The target is a universal stress protein from Synergistota. The site on it was a largely hydrophobic surface formed by a tryptophan-bearing loop and the helix that follows, with charged residues along its edge.

Target sequence: MDFTEGVINMPKKMLVAVDLSKLGESVVRYGVSLSKRLDIEATFLHVIPYIWRGYEPWLPPEINQEVQEIAQKKLSYYLKKAQEQGGYQELPPHKVEILFGEPGEQIIEYAKKESMDLIVLGYKGHSALENIIVGSTASKVARYAPCSVLIYRPGHEPI

The starting design, a 65-residue minibinder: QKYLDEDDEIDDFVLKRMLQGLEELRKQGKDPEILEEMKRFIEEFAKEHPGSKELYEIVKKVLSQ

Predicted structure:
């Protein structure tokens, strides 16, 4: 606890919201770099859109666990790549979270629940047109987040 | 559009599980009406979440049987 800040001095936390695209890999790399440079704990979060809702009778009961394992492996792969590309001996302290639901809602609710100080996410999602449209998730989070939001644009790092 | 295809890994997995389930119901001798209803759900899902091009062609072939 930093004694010089007085009455309330909570460790800073950031939420790095990641889709599983190549842009998401860049967001993970930036998040790892930022966590290390700012000495801030990062939670890397992916939200699986629940695209098979309503189709459950036609799917095995373990489908959610299986899909979560796929997402976890890919996010872990991105973290490993970020470590290698940054030349780090160890990743900085971090958490990995996989949630189901509407991405914008889950990101906002998680940030509230965990008292996040910063949200980092890419400027476009899976379906966004390059250089024209901020993704719908990024727009929603920027509008309704309980904290500051950094909309990351690869190649244009603010810090 | 290779980055978008890489984002379809979950779609591919779910579609493959639906096709597997359809085949299992066929082997069990389930009512043809149930099989046709399942085919319709798979078709609807694949239109919204087509996955990889190769898998989508397999889906179309299976659903035409």
């Amino acid at each position: 606890m930093d004694f010089t800040e007085g009455v309330i001095n909570m460790p800073k936390k950031m939420l790095v919201a990641v889709d599983l695209s190549k842009l998401g890999e860049s967001v993970v790399r930036y998040g790892v770099s930022l966590s290390k440079r700012l000495d801030i704990e990062a939670t890397f979060l992916h939200v699986i859109p629940y695209i098979w809702r309503g189709y459950e009778p036609w799917l095995p009961p373990e489908i959610n666990q299986e899909v979560q394992e796929i997402a976890q492996k890919k996010l872990s792969y991105y973290l490993k790549k970020a470590q290698e590309q940054g030349g780090y001996q160890e990743l900085p302290p971090h958490k990995v979270e996989i949630l189901f639901g509407e991405p914008g809602e889950q990101i906002i609710e998680y940030a509230k629940k965990e008292s996040m100080d910063l949200i980092v996410l890419g400027y476009k999602g899976h379906s966004a047109l390059e250089n024209i449209i901020v993704g719908s998730t990024a727009s929603k989070v920027a509008r309704y987040a309980p904290c500051s939001v950094l909309i990351y644009r690869p190649g244009h790092e603010p810090i | 559009q290779k980055y978008l295809d890489e984002d379809d890994e979950i779609d591919d997995f779910v579609l493959k599980r639906m096709l597997q389930g359809l085949e299992e119901l066929r082997k069990q001798g389930k009512d043809p009406e149930i099989l046709e209803e399942m085919k319709r759900f798979i078709e609807e899902f694949a239109k919204e979440h087509p996955g990889s091009k190769e898998l989508y062609e397999i889906v179309k072939k299976v659903l035409s049987q």

Nothing here was measured; every structure and outcome was computed. The binder's first helix lay along the target's Ile63, Val67 and Ile70, forming salt bridges to Glu62, Glu66 and Lys74. Its second helix covered the target's loop at Ile51, Trp52, Tyr55 and Trp58. Each step made replacements in the best binder so far, the incumbent, and was judged against it.

The first step changed phenylalanine 41 to alanine, and the modelled interface improved. From the second helix, the ring had rested on the target's Tyr55 and Trp58, and the methyl group still reached both. Perhaps the phenyl ring had crowded these aromatics. This design became the incumbent.

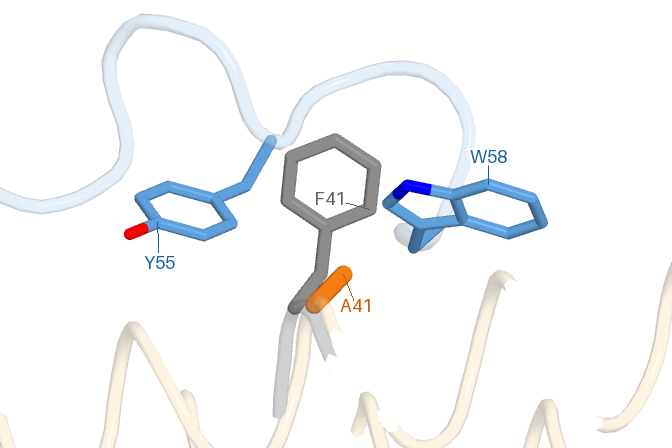
Phenylalanine 41 to alanine beside the target's Tyr55 and Trp58, with the old side chain gray, the new one orange and target residues blue. In every panel, a dashed line is a polar contact in that particular model; the text goes by what most predictions agree on, which may be fewer bonds.

Glutamate 9 to lysine, in the first helix, was predicted to be harmless. The glutamate had leaned on the target's Ile70 and paired with Lys74, whereas the lysine only grazed Lys74. That salt bridge was apparently dispensable, but with nothing gained, the incumbent stayed.

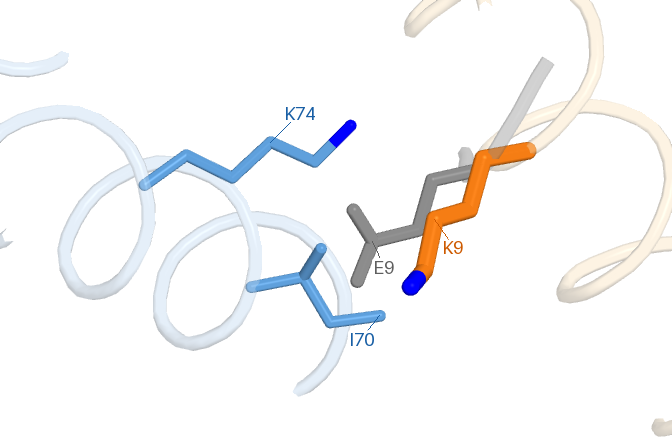
Glutamate 9 to lysine, with the target's Ile70 and Lys74.

Changing glutamate 37 to glutamine left the prediction about level and was not kept. Both side chains lay against the target's Trp58, so this second-helix contact did not seem to need a charge.

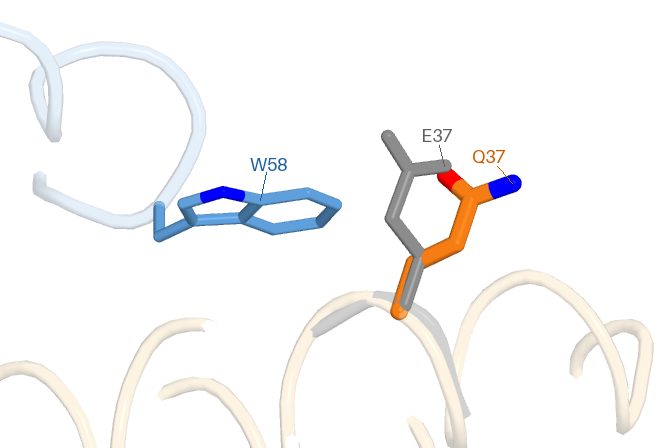
Glutamate 37 to glutamine, with the target's Trp58.

Aspartate 5 to threonine together with methionine 18 to phenylalanine gave a poorer predicted binder. In the binder's opening loop, Asp5 had brushed the target's Lys22, Lys74 and Tyr78; threonine made no lasting contact. In the first helix, Phe18 kept the target's Leu59 but exchanged Tyr55 for Trp52. The binder shifted, rearranging other contacts, and neither replacement could be blamed alone.

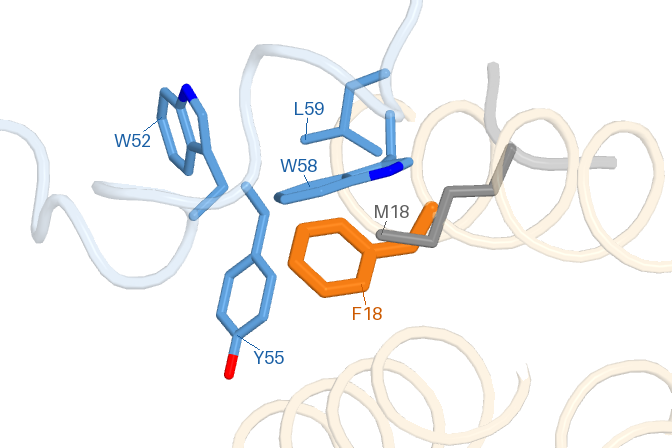
Methionine 18 to phenylalanine, with the target's Trp52, Tyr55, Trp58 and Leu59.

Methionine 38 to leucine made little difference to the modelled interface. Leucine took over the second helix's contact with the target's Trp58, suggesting that either hydrophobic chain would serve. Methionine remained.

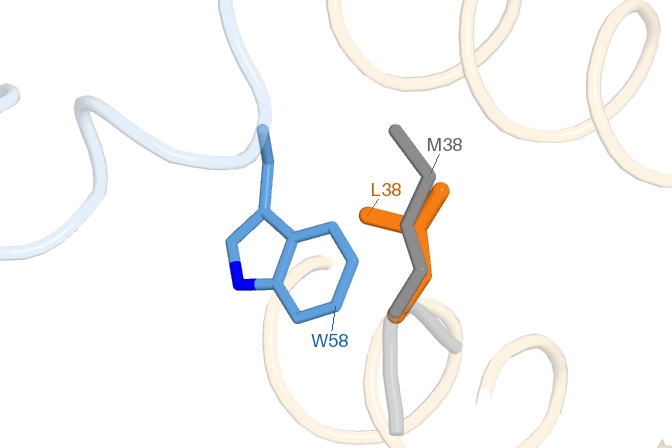
Methionine 38 to leucine, with the target's Trp58.

With isoleucine 34 to phenylalanine, also in the second helix, the design came out even in the prediction. The isoleucine had only skimmed the target's Trp58 in the incumbent. The ring settled against it and the binder moved, but the added contact brought no net benefit and was not retained.

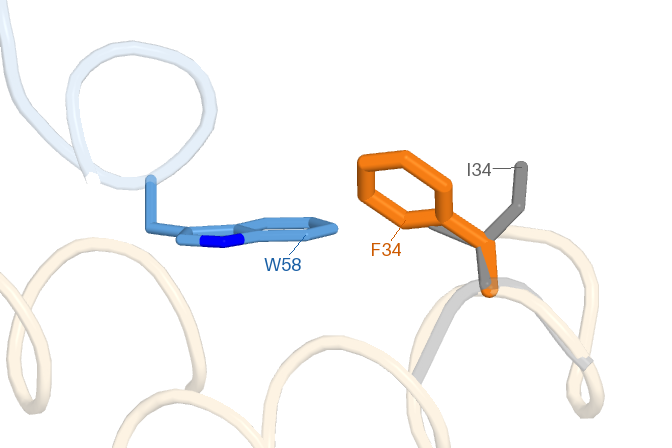
Isoleucine 34 to phenylalanine, with the target's Trp58.

Phenylalanine 45 to alanine was predicted to weaken binding. This second-helix ring had spanned the target's Ile51, Trp52 and Tyr55; alanine reached only Tyr55, adding a backbone hydrogen bond to it. The binder's Glu48 and His49 gained hydrogen bonds to the target's Tyr55 and the Ile51 backbone, respectively, but these evidently did not repay the lost hydrophobic cover.

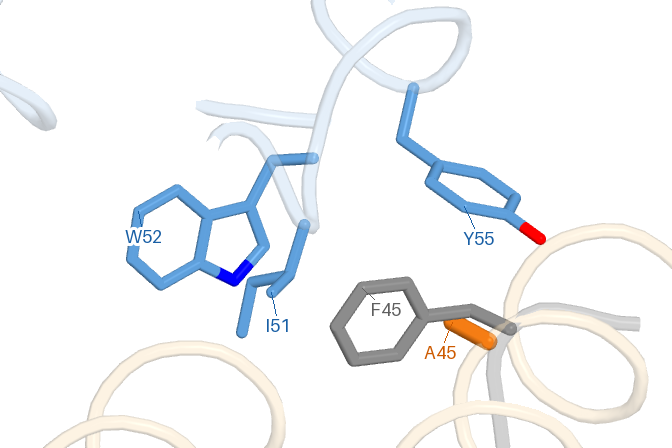
Phenylalanine 45 to alanine, with the target's Ile51, Trp52 and Tyr55.

The next step, phenylalanine 45 to leucine, was neutral in the prediction. Leucine held the target's Ile51 and Tyr55 while giving up Trp52, and the binder's Asp11 and Met18 picked up Ile51 and Trp58, respectively. Hydrophobic bulk thus seemed to matter more here than aromaticity. The incumbent kept its phenylalanine.

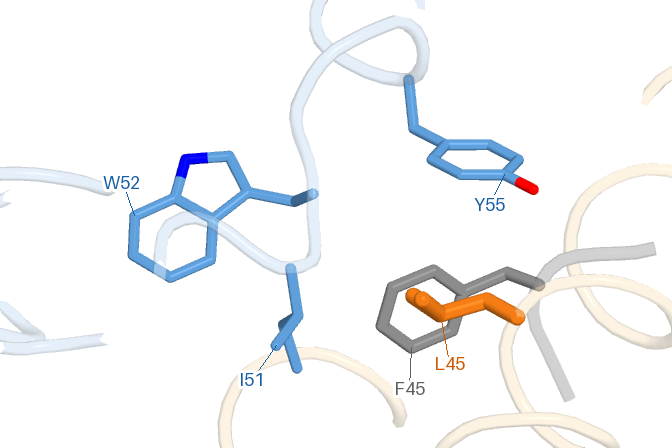
Phenylalanine 45 to leucine, with the target's Ile51, Trp52 and Tyr55.

On changing arginine 17 to tryptophan, the modelled interface deteriorated sharply. From the first helix, arginine had laid its aliphatic stem on the target's Pro60 and Ile63 and formed a salt bridge with Glu66. Tryptophan touched all of these and Glu62 too, but put an uncharged ring against acidic side chains, probably a poor trade.

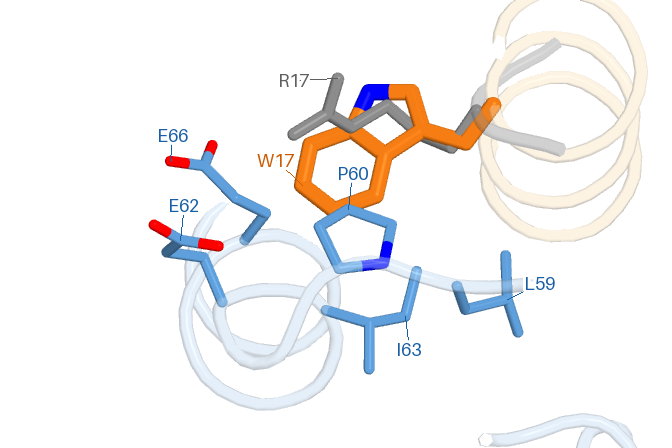
Arginine 17 to tryptophan, with the target's Leu59, Pro60, Glu62, Ile63 and Glu66.

Phenylalanine 13 to threonine, combined with phenylalanine 45 to arginine, came out far behind in the prediction. The first helix's Phe13 had covered the target's Ile63, Glu66, Val67 and Ile70; threonine retained only Glu66 and Ile70. Arg45 kept only the target's Tyr55. The binder shifted, its Val14 leaving the target's Trp52 and its His49 leaving Ile51. Either replacement, or both, could have been responsible.

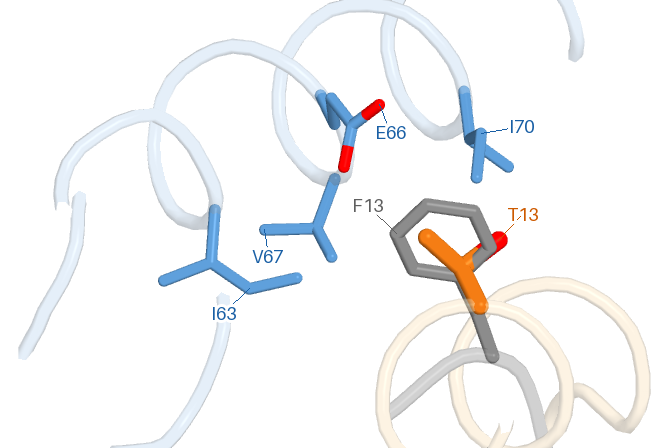
Phenylalanine 13 to threonine, with the target's Ile63, Glu66, Val67 and Ile70.

Leucine 4 to glutamine with arginine 17 to leucine was predicted to be harmful. The faint contact between the binder's opening loop at Leu4 and the target's Lys74 disappeared. Leu17 still rested on the target's Pro60 and Ile63 but could not pair with Glu66, and the pose changed. The missing salt bridge was a plausible cause, though this step did not isolate it.

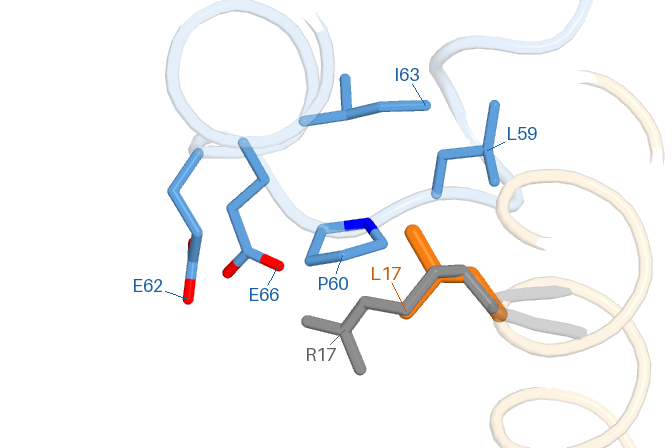
Arginine 17 to leucine, with the target's Leu59, Pro60, Glu62, Ile63 and Glu66.

Leucine 4 to tryptophan neither strengthened nor weakened predicted binding, and was set aside. Where leucine had just reached the target's Lys74, tryptophan found no stable partner, so this side chain seemed to contribute little.

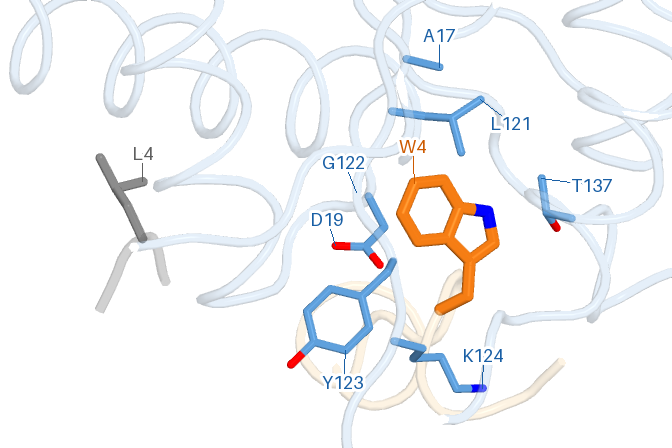
Leucine 4 to tryptophan, the old binder overlaid on the new pose, with the target's Ala17, Asp19, Tyr123 and Lys124 among the residues drawn.

Phenylalanine 13 to isoleucine plus alanine 41 to methionine produced a much poorer predicted binder. The original residues had sat on the target's helix and on its Tyr55 and Trp58, respectively. The new design could not be placed reliably, so there were no trustworthy contacts to explain the loss or apportion it.

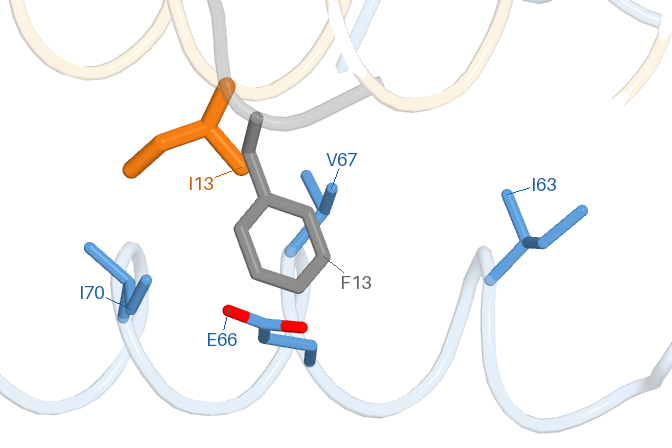
Phenylalanine 13 to isoleucine, with the target's Ile63, Glu66, Val67 and Ile70.

Phenylalanine 13 to histidine came out ahead in the prediction. Histidine gave up the target's Ile63 and Val67 but stayed against Glu66 and Ile70, and it hydrogen-bonded to Glu66. The binder's Ile10 also reached the target's Ile48. A polar ring probably suited this boundary between acidic and hydrophobic surface, and the design became the incumbent.

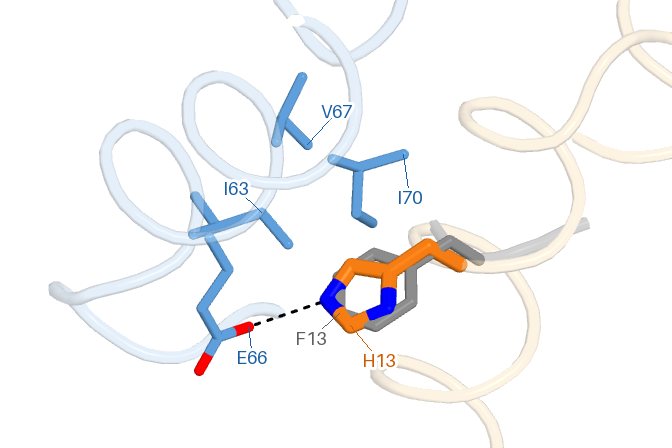
Phenylalanine 13 to histidine, with the target's Ile63, Glu66, Val67 and Ile70.

Methionine 18 to leucine was predicted to weaken binding. Methionine had lain on the target's Tyr55 and Leu59; leucine met Ile51 and Trp52 instead as the binder moved. The earlier phenylalanine had also lost Tyr55, hinting that a flexible, unbranched chain fitted best here.

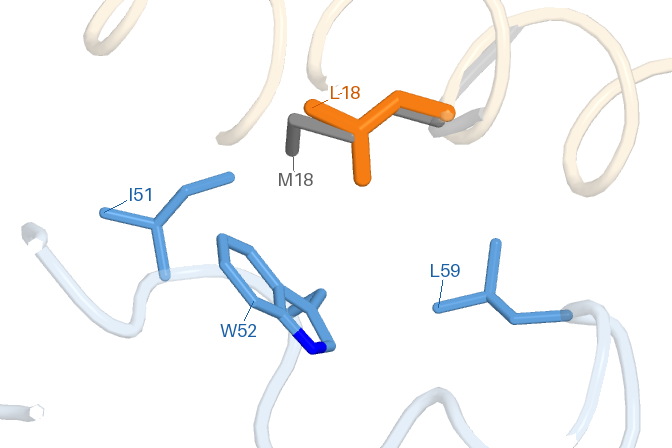
Methionine 18 to leucine, the old binder overlaid on the new pose, with the target's Ile51, Trp52 and Leu59.

Arginine 17 to tyrosine, made alongside glutamate 44 to leucine, was predicted to be very harmful. Tyrosine kept the target's Pro60 and Ile63 but offered Glu66 a neutral hydrogen bond in place of the salt bridge. Position 44, in the second helix, only grazed the target's Tyr55 before and after. The binder shifted, and its Ile10 lost the target's Ile48. Although the replacements were not separated, the result matched the other losses of Arg17.

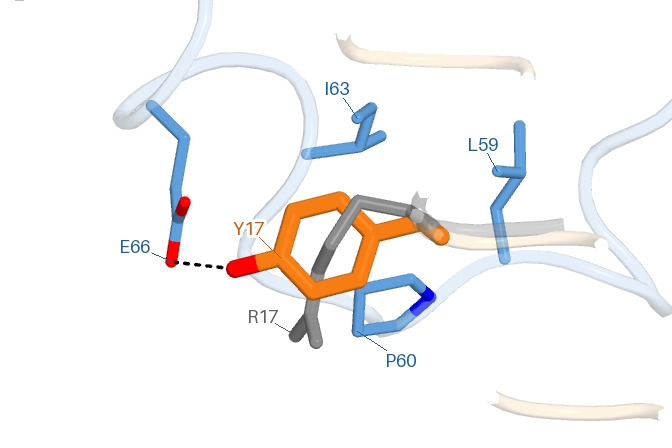
Arginine 17 to tyrosine, with the target's Leu59, Pro60, Ile63 and Glu66.

Glutamate 9 to tryptophan put the design well behind in the prediction. In this incumbent the glutamate simply rested on the target's Ile70. Tryptophan added Lys74, but the pose changed and the binder's Ala41 came away from the target's Tyr55. Since lysine had been tolerated earlier, the rigid bulk of the indole was a likelier problem than the lost negative charge.

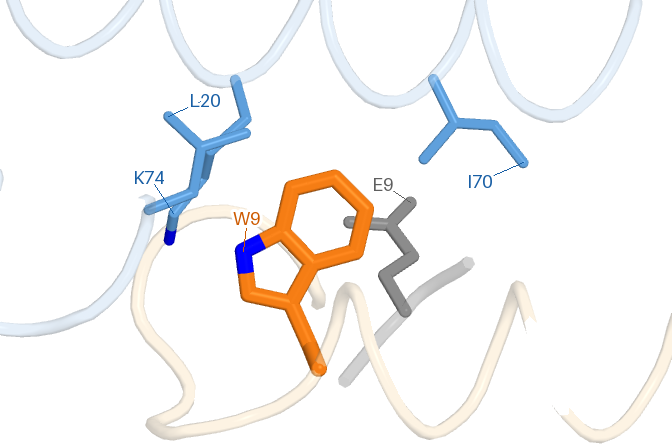
Glutamate 9 to tryptophan, with the target's Leu20, Ile70 and Lys74.

Glutamate 6 to isoleucine together with valine 14 to isoleucine, both in the first helix, yielded a better predicted binder. Glu6 had by then no persistent contact, whereas Ile6 nestled against the target's Leu20, Ala71 and Lys74. Ile14 kept the target's Trp52 and Leu59 and added Ile63. The binder's opening loop also engaged: its Tyr3 lay on the target's Lys22 and hydrogen-bonded to Tyr78, and its Leu4 backbone bonded to Lys74. Fuller hydrophobic packing probably helped, though neither replacement could be credited alone. Both entered the incumbent.

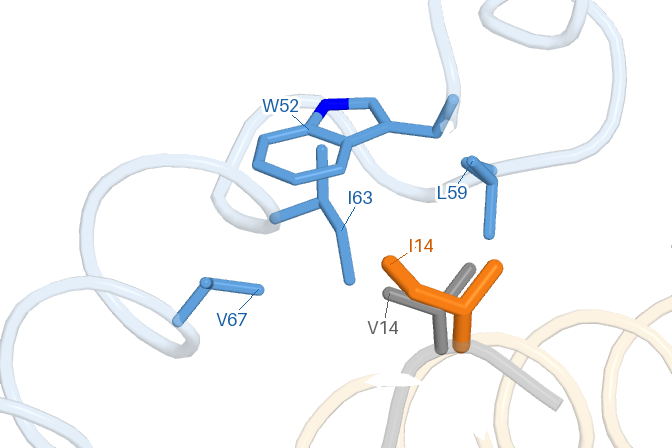
Valine 14 to isoleucine, with the target's Trp52, Leu59, Ile63 and Val67.

Leucine 25 to methionine, in the first helix, left predicted binding essentially unchanged. Leucine had made no regular contact, and methionine merely brushed the target's Trp58. The binder's Tyr3 lost its hydrogen bond to the target's Tyr78 at no evident cost. The incumbent stood.

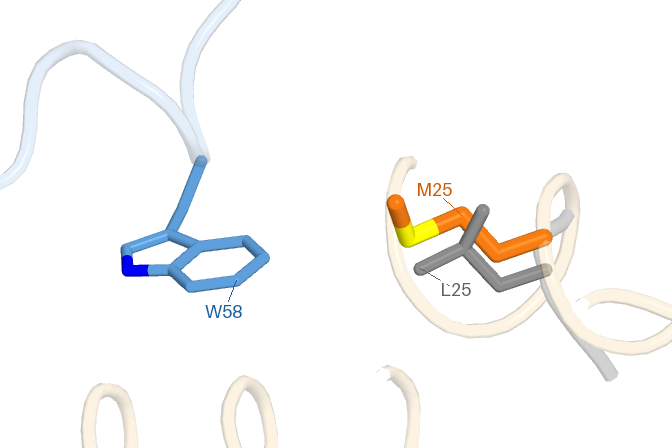
Leucine 25 to methionine, with the target's Trp58.

The best design overall therefore carried Ile6, His13, Ile14 and Ala41. It came out far ahead of the start in the prediction, with a confidently modelled interface.

Final sequence: QKYLDIDDEIDDHILKRMLQGLEELRKQGKDPEILEEMKRAIEEFAKEHPGSKELYEIVKKVLSQ

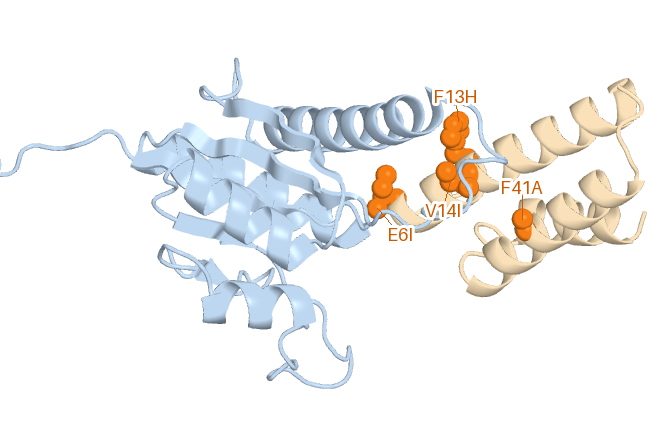
The whole final complex, with the target pale blue, the binder pale orange and side chains that differ from the start as orange spheres.

Against the target's helix and the surface beside it, the predictions favored aliphatic side chains at binder positions 6, 10 and 14, although 6 and 14 were changed only together and 10 was never varied. Near the target's Glu66 they favored polar partners: histidine at 13 for a hydrogen bond, and arginine at 17 for a salt bridge, with its stem on Pro60 and Ile63. Against the target's aromatic loop they favored methionine at 18, a small residue at 41 and a sizeable hydrophobe, phenylalanine or leucine, at 45. Binder positions 4, 25, 34, 37 and 38 tolerated the single replacements tried, without gain. The predictions argued against removing the charge at 17, shrinking 45 to alanine, putting leucine at 18 or forcing tryptophan into 9. A larger side chain that touched more of this target was not enough to make a better predicted binder.